Client: My target is a putative restriction endonuclease domain-containing protein from Verrucomicrobiales, possibly just one domain of it.

Target sequence: MGIPKAICQHSIEKYYDLEEQAVSKSEFADDEIRSMAGASPDHCLITANLIGELGIRLKGKTCTPYDGNLRIKIPATGLVTYPDASVFCKKLEFDPKDKRQQTAINPTIVFEVLSKSTESYDRGKKAENYRQLESLKAYVLVSQTSPHIEIYERHGDGFWFLTEAKGLDQELPIKSLGLKLPLAEVYDRMKFGKQK

Starting nanobody: QVQLVESGGGLVQAGGSLRLSCAASGSNISTYAAGWYRQAPGKERELVAAILSNGKTGYADSVKGRFTISRDNAKNTVYLQMNSLKPEDTAVYYCNFNPFGVVPVSLSEYAYWGKGTPVTVSS

Structure prediction before any mutation:
């Protein structure tokens, strides 16, 4: 009956209490609280464009987009994080361990706008966690450095398929929402390696 | 970094069998997804079969029931057993390993690809 090694470990209930009082966002992973980096202006611009385009295309439909302040928990792994955007096609369900009902557990799609400091994590460990989220039909990685968006879509029996759209003249199909995102709109007002 | 060696291709008569192998070196592939793809002349590369790290398999409709994908993590190798071969199966066959556990629909910088092994099925 070993006592868990509790050095630097936190319970999820403690994380929720600390996070409620925090002035900046943190993730909870592997019983640890990890600060999340602030967003650059380019990250914020892409995120704003993305949420705006989702809002237009989902208006009047059953799926609802949310901004980067909605906290998500992946029950199978215990990861708690803030995707840059999320879409829910069913009524929000909350983590019962979060007494404040501010941590959703059933997103249909999540979106991450990649930064240099987070890209390895977002493509690796974080993506592995998202694939364990039962409700999730897709996760989307949006580049900041070129007009490039990747979508990873659930296909059944544990399979995930990767599709990419490269170039401002391209659209990203999102099969689970029955819509396409034009890269020109997601990257509106972004400048990529242009002189002027 | 990861090097892939495909083998087992060749010329075979319709109705025959071949077994393709894809051996990896440079990294342990036990947590990777793996796939076999084929490209006939003038056609795009298409997914034929995939296997996840947990052993689950998937197949294109055109090969279902005839082809079997398998993996041997101890040998760092993925196989494609091809039975009841048809002239339409003639193509260059490529293996792929993806360290993120996903199956690319097309070429991706986040997957390792072999150089291909040609298969010709004569009538």
């Amino acid at each position: 009956m070993g006592i868990p090694k509790a050095i630097c470990q936190h319970s999820i209930e403690k994380y929720y209490d600390l996070e409620e009082q925090a002035v900046s966002k943190s993730e909870f992973a592997d019983d640890e609280i990890r600060s999340m980096a602030g967003a650059s202006p380019d990250h914020c611009l892409i995120t704003a464009n993305l949420i705006g385009e989702l809002g237009i295309r989902l208006k009047g439909k059953t799926c609802t987009p949310y901004d980067g302040n909605l906290r998500i928990k992946i029950p199978a792994t215990g990861l708690v994080t803030y995707p840059d955007a999320s879409v829910f096609c069913k009524k929000l369900e909350f983590d019962p361990k979060d007494k404040r009902q501010q941590t959703a557990i059933n997103p249909t799609i999540v979106f991450e706008v990649l930064s240099k400091s987070t890209e390895s994590y977002d493509r690796g460990k974080k993506a592995e966690n998202y694939r364990q989220l039962e409700s999730l039909k897709a996760y989307v990685l949006v580049s900041q450095t070129s007009p490039h968006i990747e979508i990873y879509e659930r296909h059944g029996d544990g399979f995930w398929f990767l599709t990419e759209a490269k170039g401002l003249d391209q659209e990203l199909p999102i099969k689970s929402l029955g819509l396409k995102l034009p890269l020109a709109e997601v990257y509106d007002r972004m400048k990529f390696g242009k002189q002027k | 970094q990861v090097q892939l060696v495909e083998s087992g291709g060749g010329l075979v008569q319709a109705g025959g069998s071949l077994r393709l192998s894809c051996a990896a070196s440079g990294s342990n592939i036990s947590t990777y997804a793996a796939g076999w793809y084929r490209q006939a002349p003038g056609k795009e590369r298409e997914l034929v079969a995939a296997i996840l790290s947990n052993g689950k398999t998937g197949y294109a409709d055109s090969v279902k029931g005839r082809f079997t994908i398998s993996r041997d993590n101890a040998k760092n190798t993925v196989y494609l057993q091809m039975n009841s071969l048809k002239p339409e199966d003639t193509a260059v066959y490529y293996c792929n390993f993806n360290p993120f556990g996903v199956v690319p629909v097309s070429l991706s910088e986040y997957a390792y690809w072999g150089k291909g092994t040609p298969v010709t099925v004569s009538s």

How does the nanobody sit?

Consultant: Numbering each chain sequentially, CDR3 residues Val103 and Val105 pair their backbone with a target strand at Trp160 and Leu162. Nanobody Val102 meets target Arg131, Tyr152 and Trp160, while Phe100 and Tyr110 reach target Arg123. CDR2 lies against target Phe159, and framework Leu47 against Phe161. All structures and outcomes here are computed, and none is confirmed by experiment.

Client: Nanobody Ala50 rests on target Phe159, and Pro104 grazes Leu162. Is A50Y+P104E deleterious to binding?

Consultant: Yes, severely so in the prediction. No reliable complex emerges. Tyrosine may crowd the interface, or losing proline may loosen CDR3, but the effects cannot be separated.

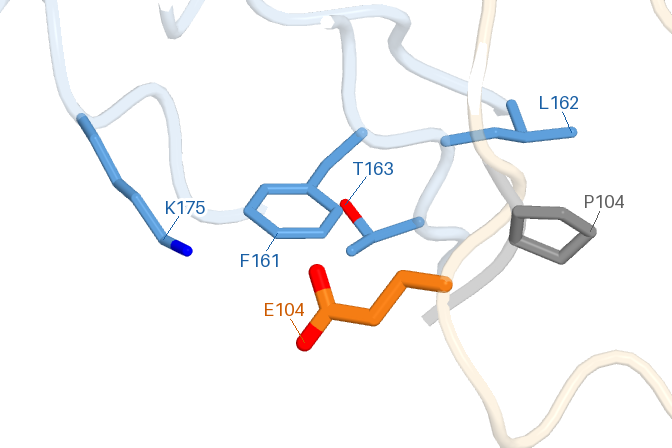
P104E near target Phe161, Leu162 and Thr163, with the old side chain gray, the new one orange and target residues blue. Here and below, any dashes link polar atoms that lie close in one sampled model; the text goes by what most predictions agree on, which may be fewer bonds.

Client: Phe100 touches target Arg123 and Gly124, with a backbone hydrogen bond to Arg131; Val105 touches Phe161. Rate F100S+V105L for affinity.

Consultant: Positive, most likely, and this becomes the parent sequence. Ser100 keeps only the backbone bond, so the ring seems dispensable. Leu105 holds the strand pairing and extends to target Thr163, though Leu47 leaves Phe161. Either mutation could be responsible.

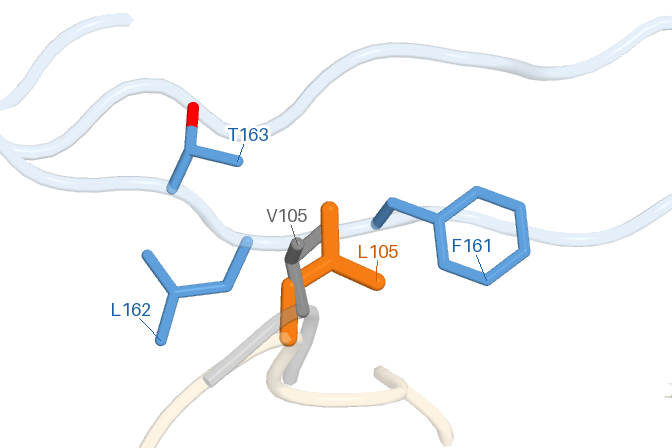
V105L beside target Phe161, Leu162 and Thr163.

Client: Val102 sits among target Arg131, Tyr152, Trp160 and Leu162, and Tyr110 hydrogen-bonds to Arg123. So if I introduce V102W+Y110P, does binding go down?

Consultant: Yes, it is predicted to drop sharply, with no dependable placement. Tryptophan may overfill that pocket, while proline removes a hydrogen-bonding group and constrains the loop.

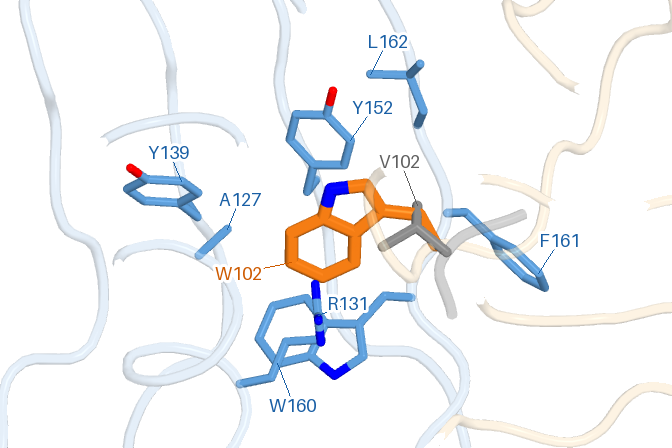
V102W among target Arg131, Tyr152, Trp160 and Leu162.

Client: Lys56 hydrogen-bonds to the backbone of target Asp157. Is K56R deleterious?

Consultant: No, it is modelled as neutral, so the parent sequence stands. Arginine keeps that bond and leans on target Asp157 and Phe159, and Leu47 regains Phe161. Either long, positive side chain apparently serves.

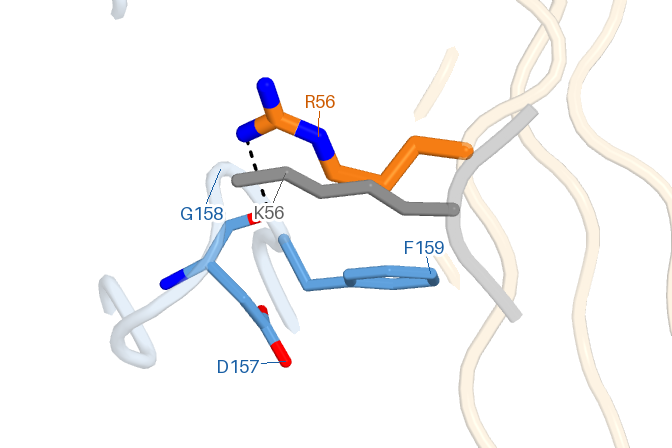
K56R near target Asp157, Gly158 and Phe159.

Client: Ala50 now only brushes target Phe159. How would you rate A50G?

Consultant: Strongly negative, most likely; the model finds no convincing pose. So light a contact does not explain that. Perhaps the methyl group supports the nanobody's own structure, which flexible glycine would loosen.

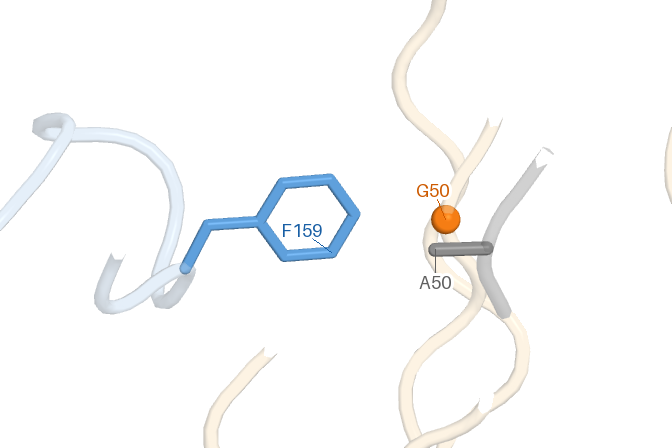
A50G beside target Phe159.

Client: Tyr110 lies against target Arg123 and hydrogen-bonds to it. If I introduce Y110Q, does binding go down?

Consultant: No, predicted binding goes up, and the parent sequence takes on Gln110. It trades Arg123 for hydrogen bonds to target Glu150 and Tyr152. An amide can both donate and accept, which probably suits this polar patch.

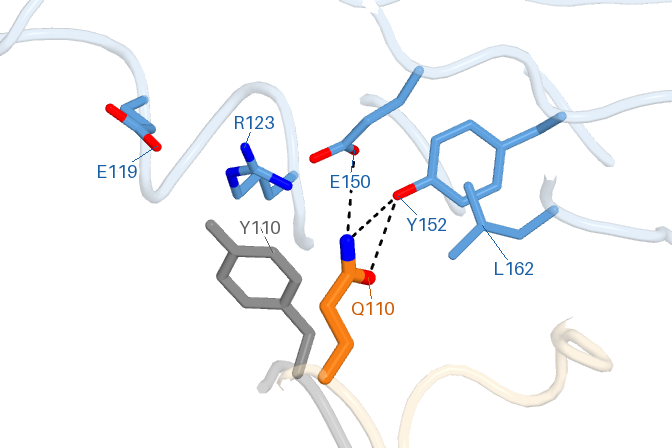
Y110Q among target Arg123, Glu150 and Tyr152.

Client: Val102 contacts target Arg131, Tyr152 and Trp160. Is V102Y deleterious?

Consultant: Yes, heavily, by the prediction, and no trustworthy complex forms. With this mutation isolated, the likely explanation is that a space suited to valine cannot accommodate a tyrosine ring.

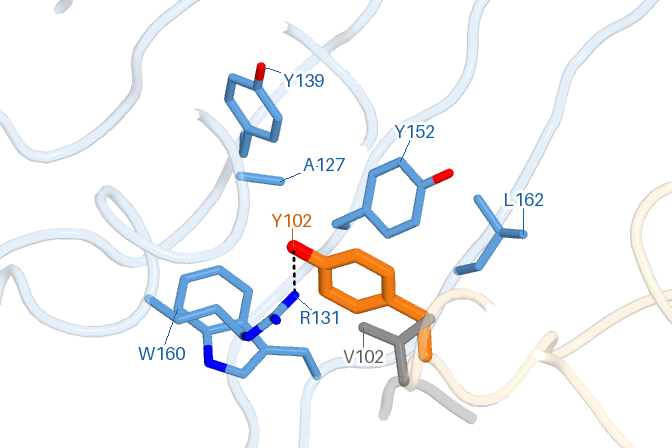
V102Y among target Arg131, Tyr152 and Trp160.

Client: Asn54 has no stable target contact, and Gly58 skims target Phe159. Rate N54S+G58N.

Consultant: Strongly positive, most likely, and both join the parent sequence. Ser54 still has no steady partner, but Asn58 lies against target Phe159 and Phe161. Nanobody Leu52 also gains target Gly158, and Val102 gains Leu162. Covering the two rings plausibly helps, although neither mutation is tested alone.

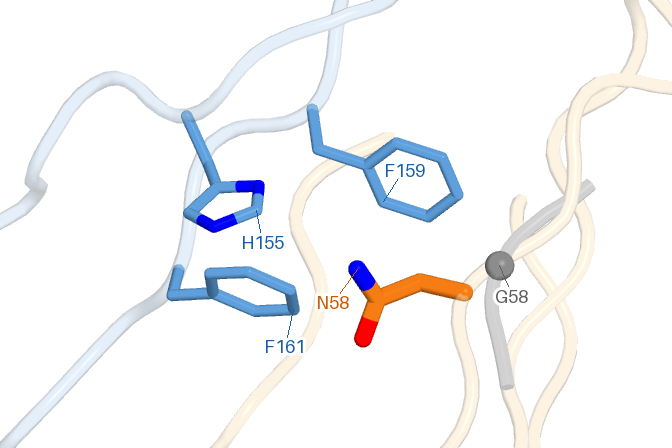
G58N near target His155, Phe159 and Phe161.

Client: Ser100's backbone bonds to target Arg131, and Leu105 rests on Phe161. With S100P+L105K, does binding go down?

Consultant: No, it is expected to hold steady, and the parent sequence stays. Pro100 loses the bond, while Lys105 keeps its strand pairing and touches target Phe161 and Thr163, perhaps using its hydrocarbon stem like leucine. A new backbone bond from Gly101 to target Trp160 may offset contacts lost by Val102 and Gln110.

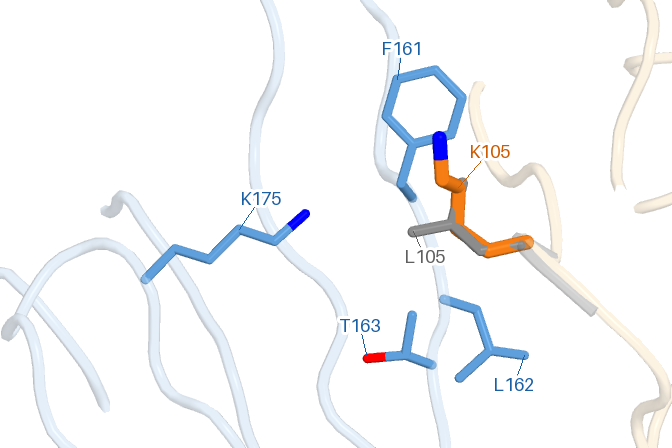
L105K beside target Phe161, Leu162 and Thr163.

Client: Leu105 touches target Phe161 and pairs with the Leu162 backbone. Is L105S deleterious?

Consultant: Yes, it is predicted to weaken binding. Serine keeps the pairing and hydrogen-bonds to target Glu164, where nanobody Ser108 switches to a backbone bond. But it leaves Phe161, and polar contact probably cannot replace that nonpolar cover.

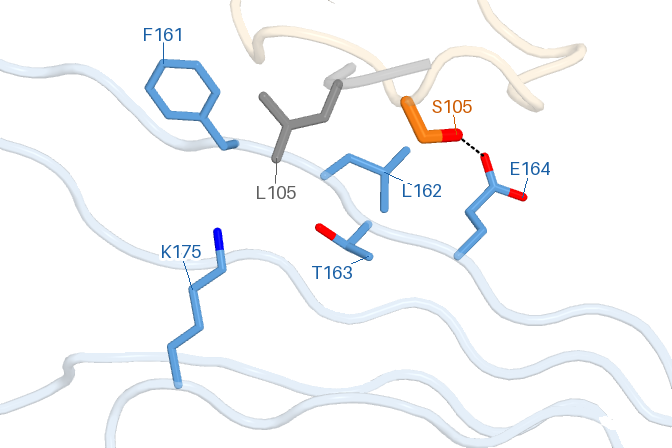
L105S near target Phe161, Leu162 and Glu164.

Client: Asn58 lies across target Phe159 and Phe161. Rate N58H.

Consultant: Null, most likely, so asparagine stays. Histidine meets the same rings, suggesting that covering them matters more than the particular polar group.

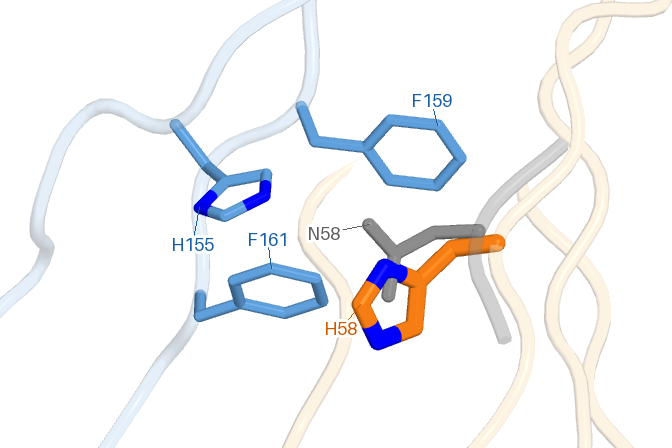
N58H near target His155, Phe159 and Phe161.

Client: Asn58 and Leu105 both touch target Phe161, and Asn58 also Phe159. If I introduce N58F+L105V, does binding drop?

Consultant: No, it holds steady in the model, leaving the parent sequence unchanged. Phe58 adds target His155, and Val105 touches Phe161, Leu162 and Thr163. Both keep the rings covered, and the extra contacts bring no evident net benefit.

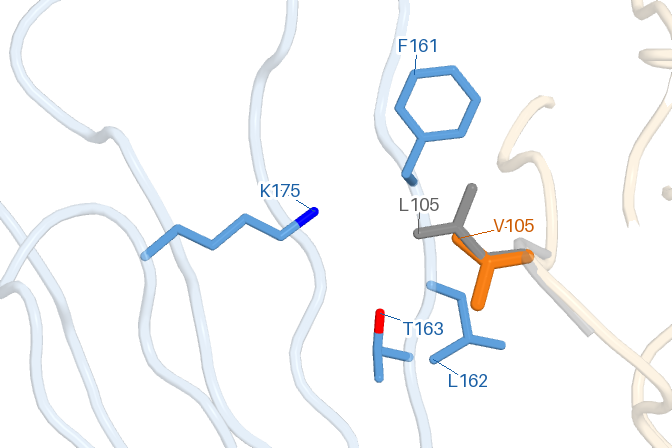
L105V beside target Phe161, Leu162 and Thr163.

Client: Ser100 bonds to target Arg131 through its backbone, and Gln110 to Glu150 and Tyr152. Is S100R+Q110L deleterious?

Consultant: Yes, the prediction is weaker binding. Arg100 keeps the backbone bond but brings positive charge against target Arg123. Leu110 cannot make glutamine's hydrogen bonds and only grazes the patch. Either could be costly.

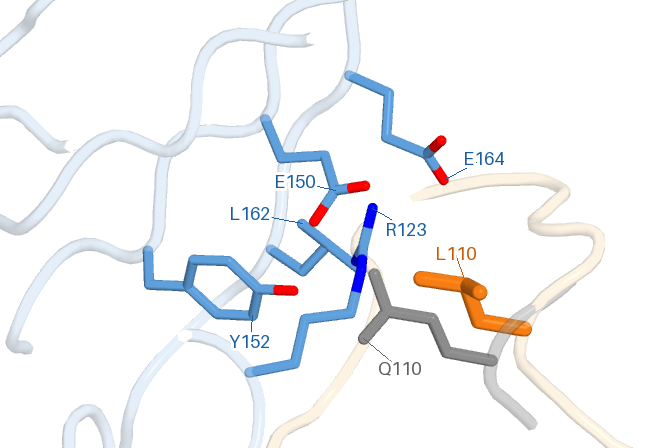
Q110L among target Arg123, Glu150 and Tyr152.

Client: Asn58 and Val103 each contact target Phe159 and Phe161. Rate N58Y+V103W.

Consultant: Strongly negative, most likely. Tyr58 keeps both rings and adds target His155. Trp103 retains its strand pairing but loses Phe159. Bonds to target Glu150 and Glu164 also vanish, despite a new salt bridge from Lys56 to Asp157. Since Phe58 appears tolerated, I suspect tryptophan's bulk, without proof.

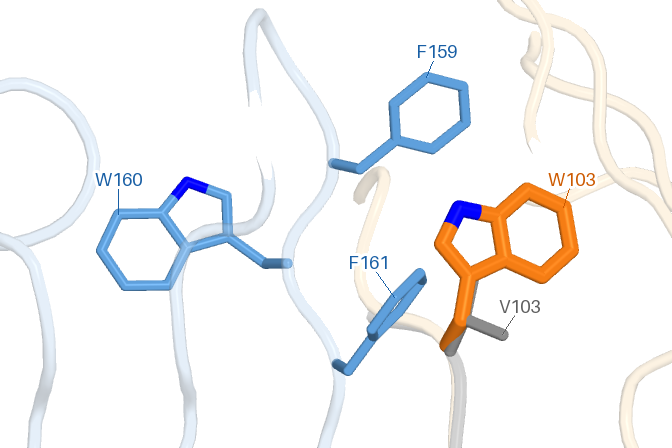
V103W beside target Phe159, Trp160 and Phe161.

Client: Ala50 and Thr57 each just skim target Phe159. Does binding go down with A50V+T57I?

Consultant: Yes, predicted binding falls steeply. Val50 presses on Phe159, while Ile57 remains marginal. Nanobody Val103 loses Phe159, Asn58 loses Phe161 and Leu52 loses Gly158. Valine may displace its neighbours, though isoleucine could contribute.

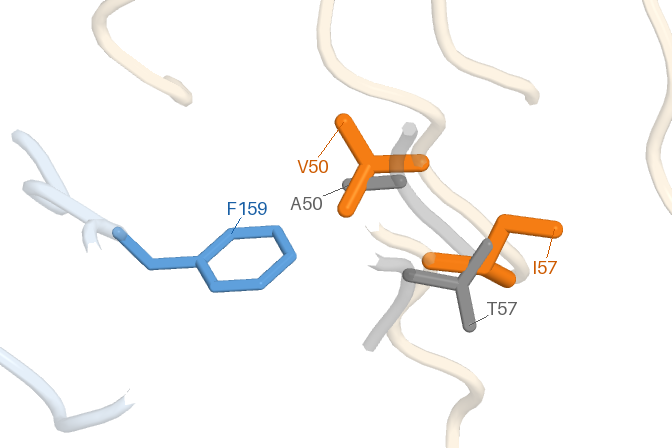
A50V+T57I near target Phe159.

Client: Val102 meets target Arg131, Tyr152, Trp160 and Leu162; Val103 meets Phe159 and Phe161. Is V102F+V103I deleterious?

Consultant: Yes, according to the model. Ile103 preserves valine's contacts, but Phe102 loses target Arg131, and Asn58 slips off Phe161. That fits a dislike of rings at 102, without clearing isoleucine.

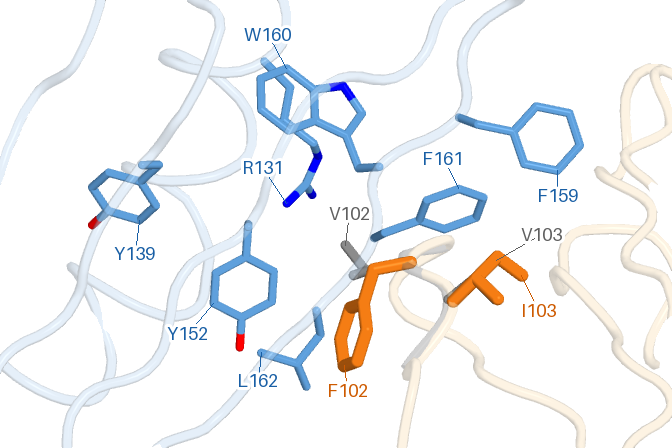
V102F+V103I near target Arg131, Tyr152, Trp160 and Phe161.

Client: Val103 touches target Phe159 and Phe161, and Leu105 touches Phe161. Rate V103T+L105H.

Consultant: Strongly negative, most likely. Both keep their backbone bonds and Phe161, but Thr103 loses target Phe159, which Ala50 picks up. Added polarity may suit this aromatic surface poorly, at either position.

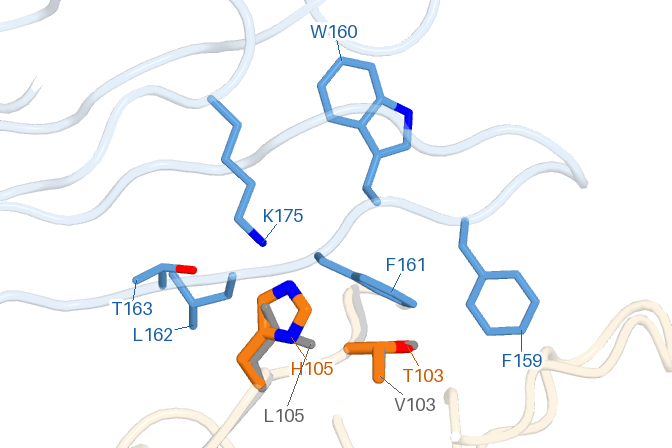
V103T+L105H along target Phe159, Phe161 and Leu162.

Client: Which design is best overall?

Consultant: The one carrying N54S+G58N+F100S+V105L+Y110Q, predicted to bind far better than the start, with a confidently modelled interface.

Final sequence: QVQLVESGGGLVQAGGSLRLSCAASGSNISTYAAGWYRQAPGKERELVAAILSSGKTNYADSVKGRFTISRDNAKNTVYLQMNSLKPEDTAVYYCNFNPSGVVPLSLSEQAYWGKGTPVTVSS

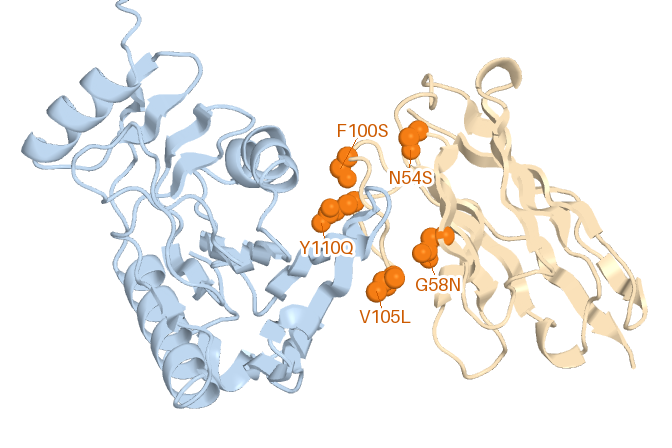
The whole final complex, target pale blue and nanobody pale orange, with side chains that differ from the start as orange spheres.

Client: What does this target want from a binder?

Consultant: The predictions favor a CDR3 that pairs its backbone, at 103 and 105, with target Trp160 and Leu162, while side chains cover Phe159 and Phe161. That means valine at 103 and nonpolar reach at 105, such as leucine. Compact valine at 102 suits the pocket beside target Tyr152. Position 58 favors a side chain spanning both phenylalanines, with asparagine and histidine comparable. Glutamine at 110 supplies hydrogen bonds to target Glu150 and Tyr152, serine suffices at 100, and lysine or arginine works at 56.

They argue against aromatic rings at 102, serine at 105 and replacing Ala50. Bulky or polar residues at 103 and leucine at 110 also look risky, though that evidence comes only from paired mutations.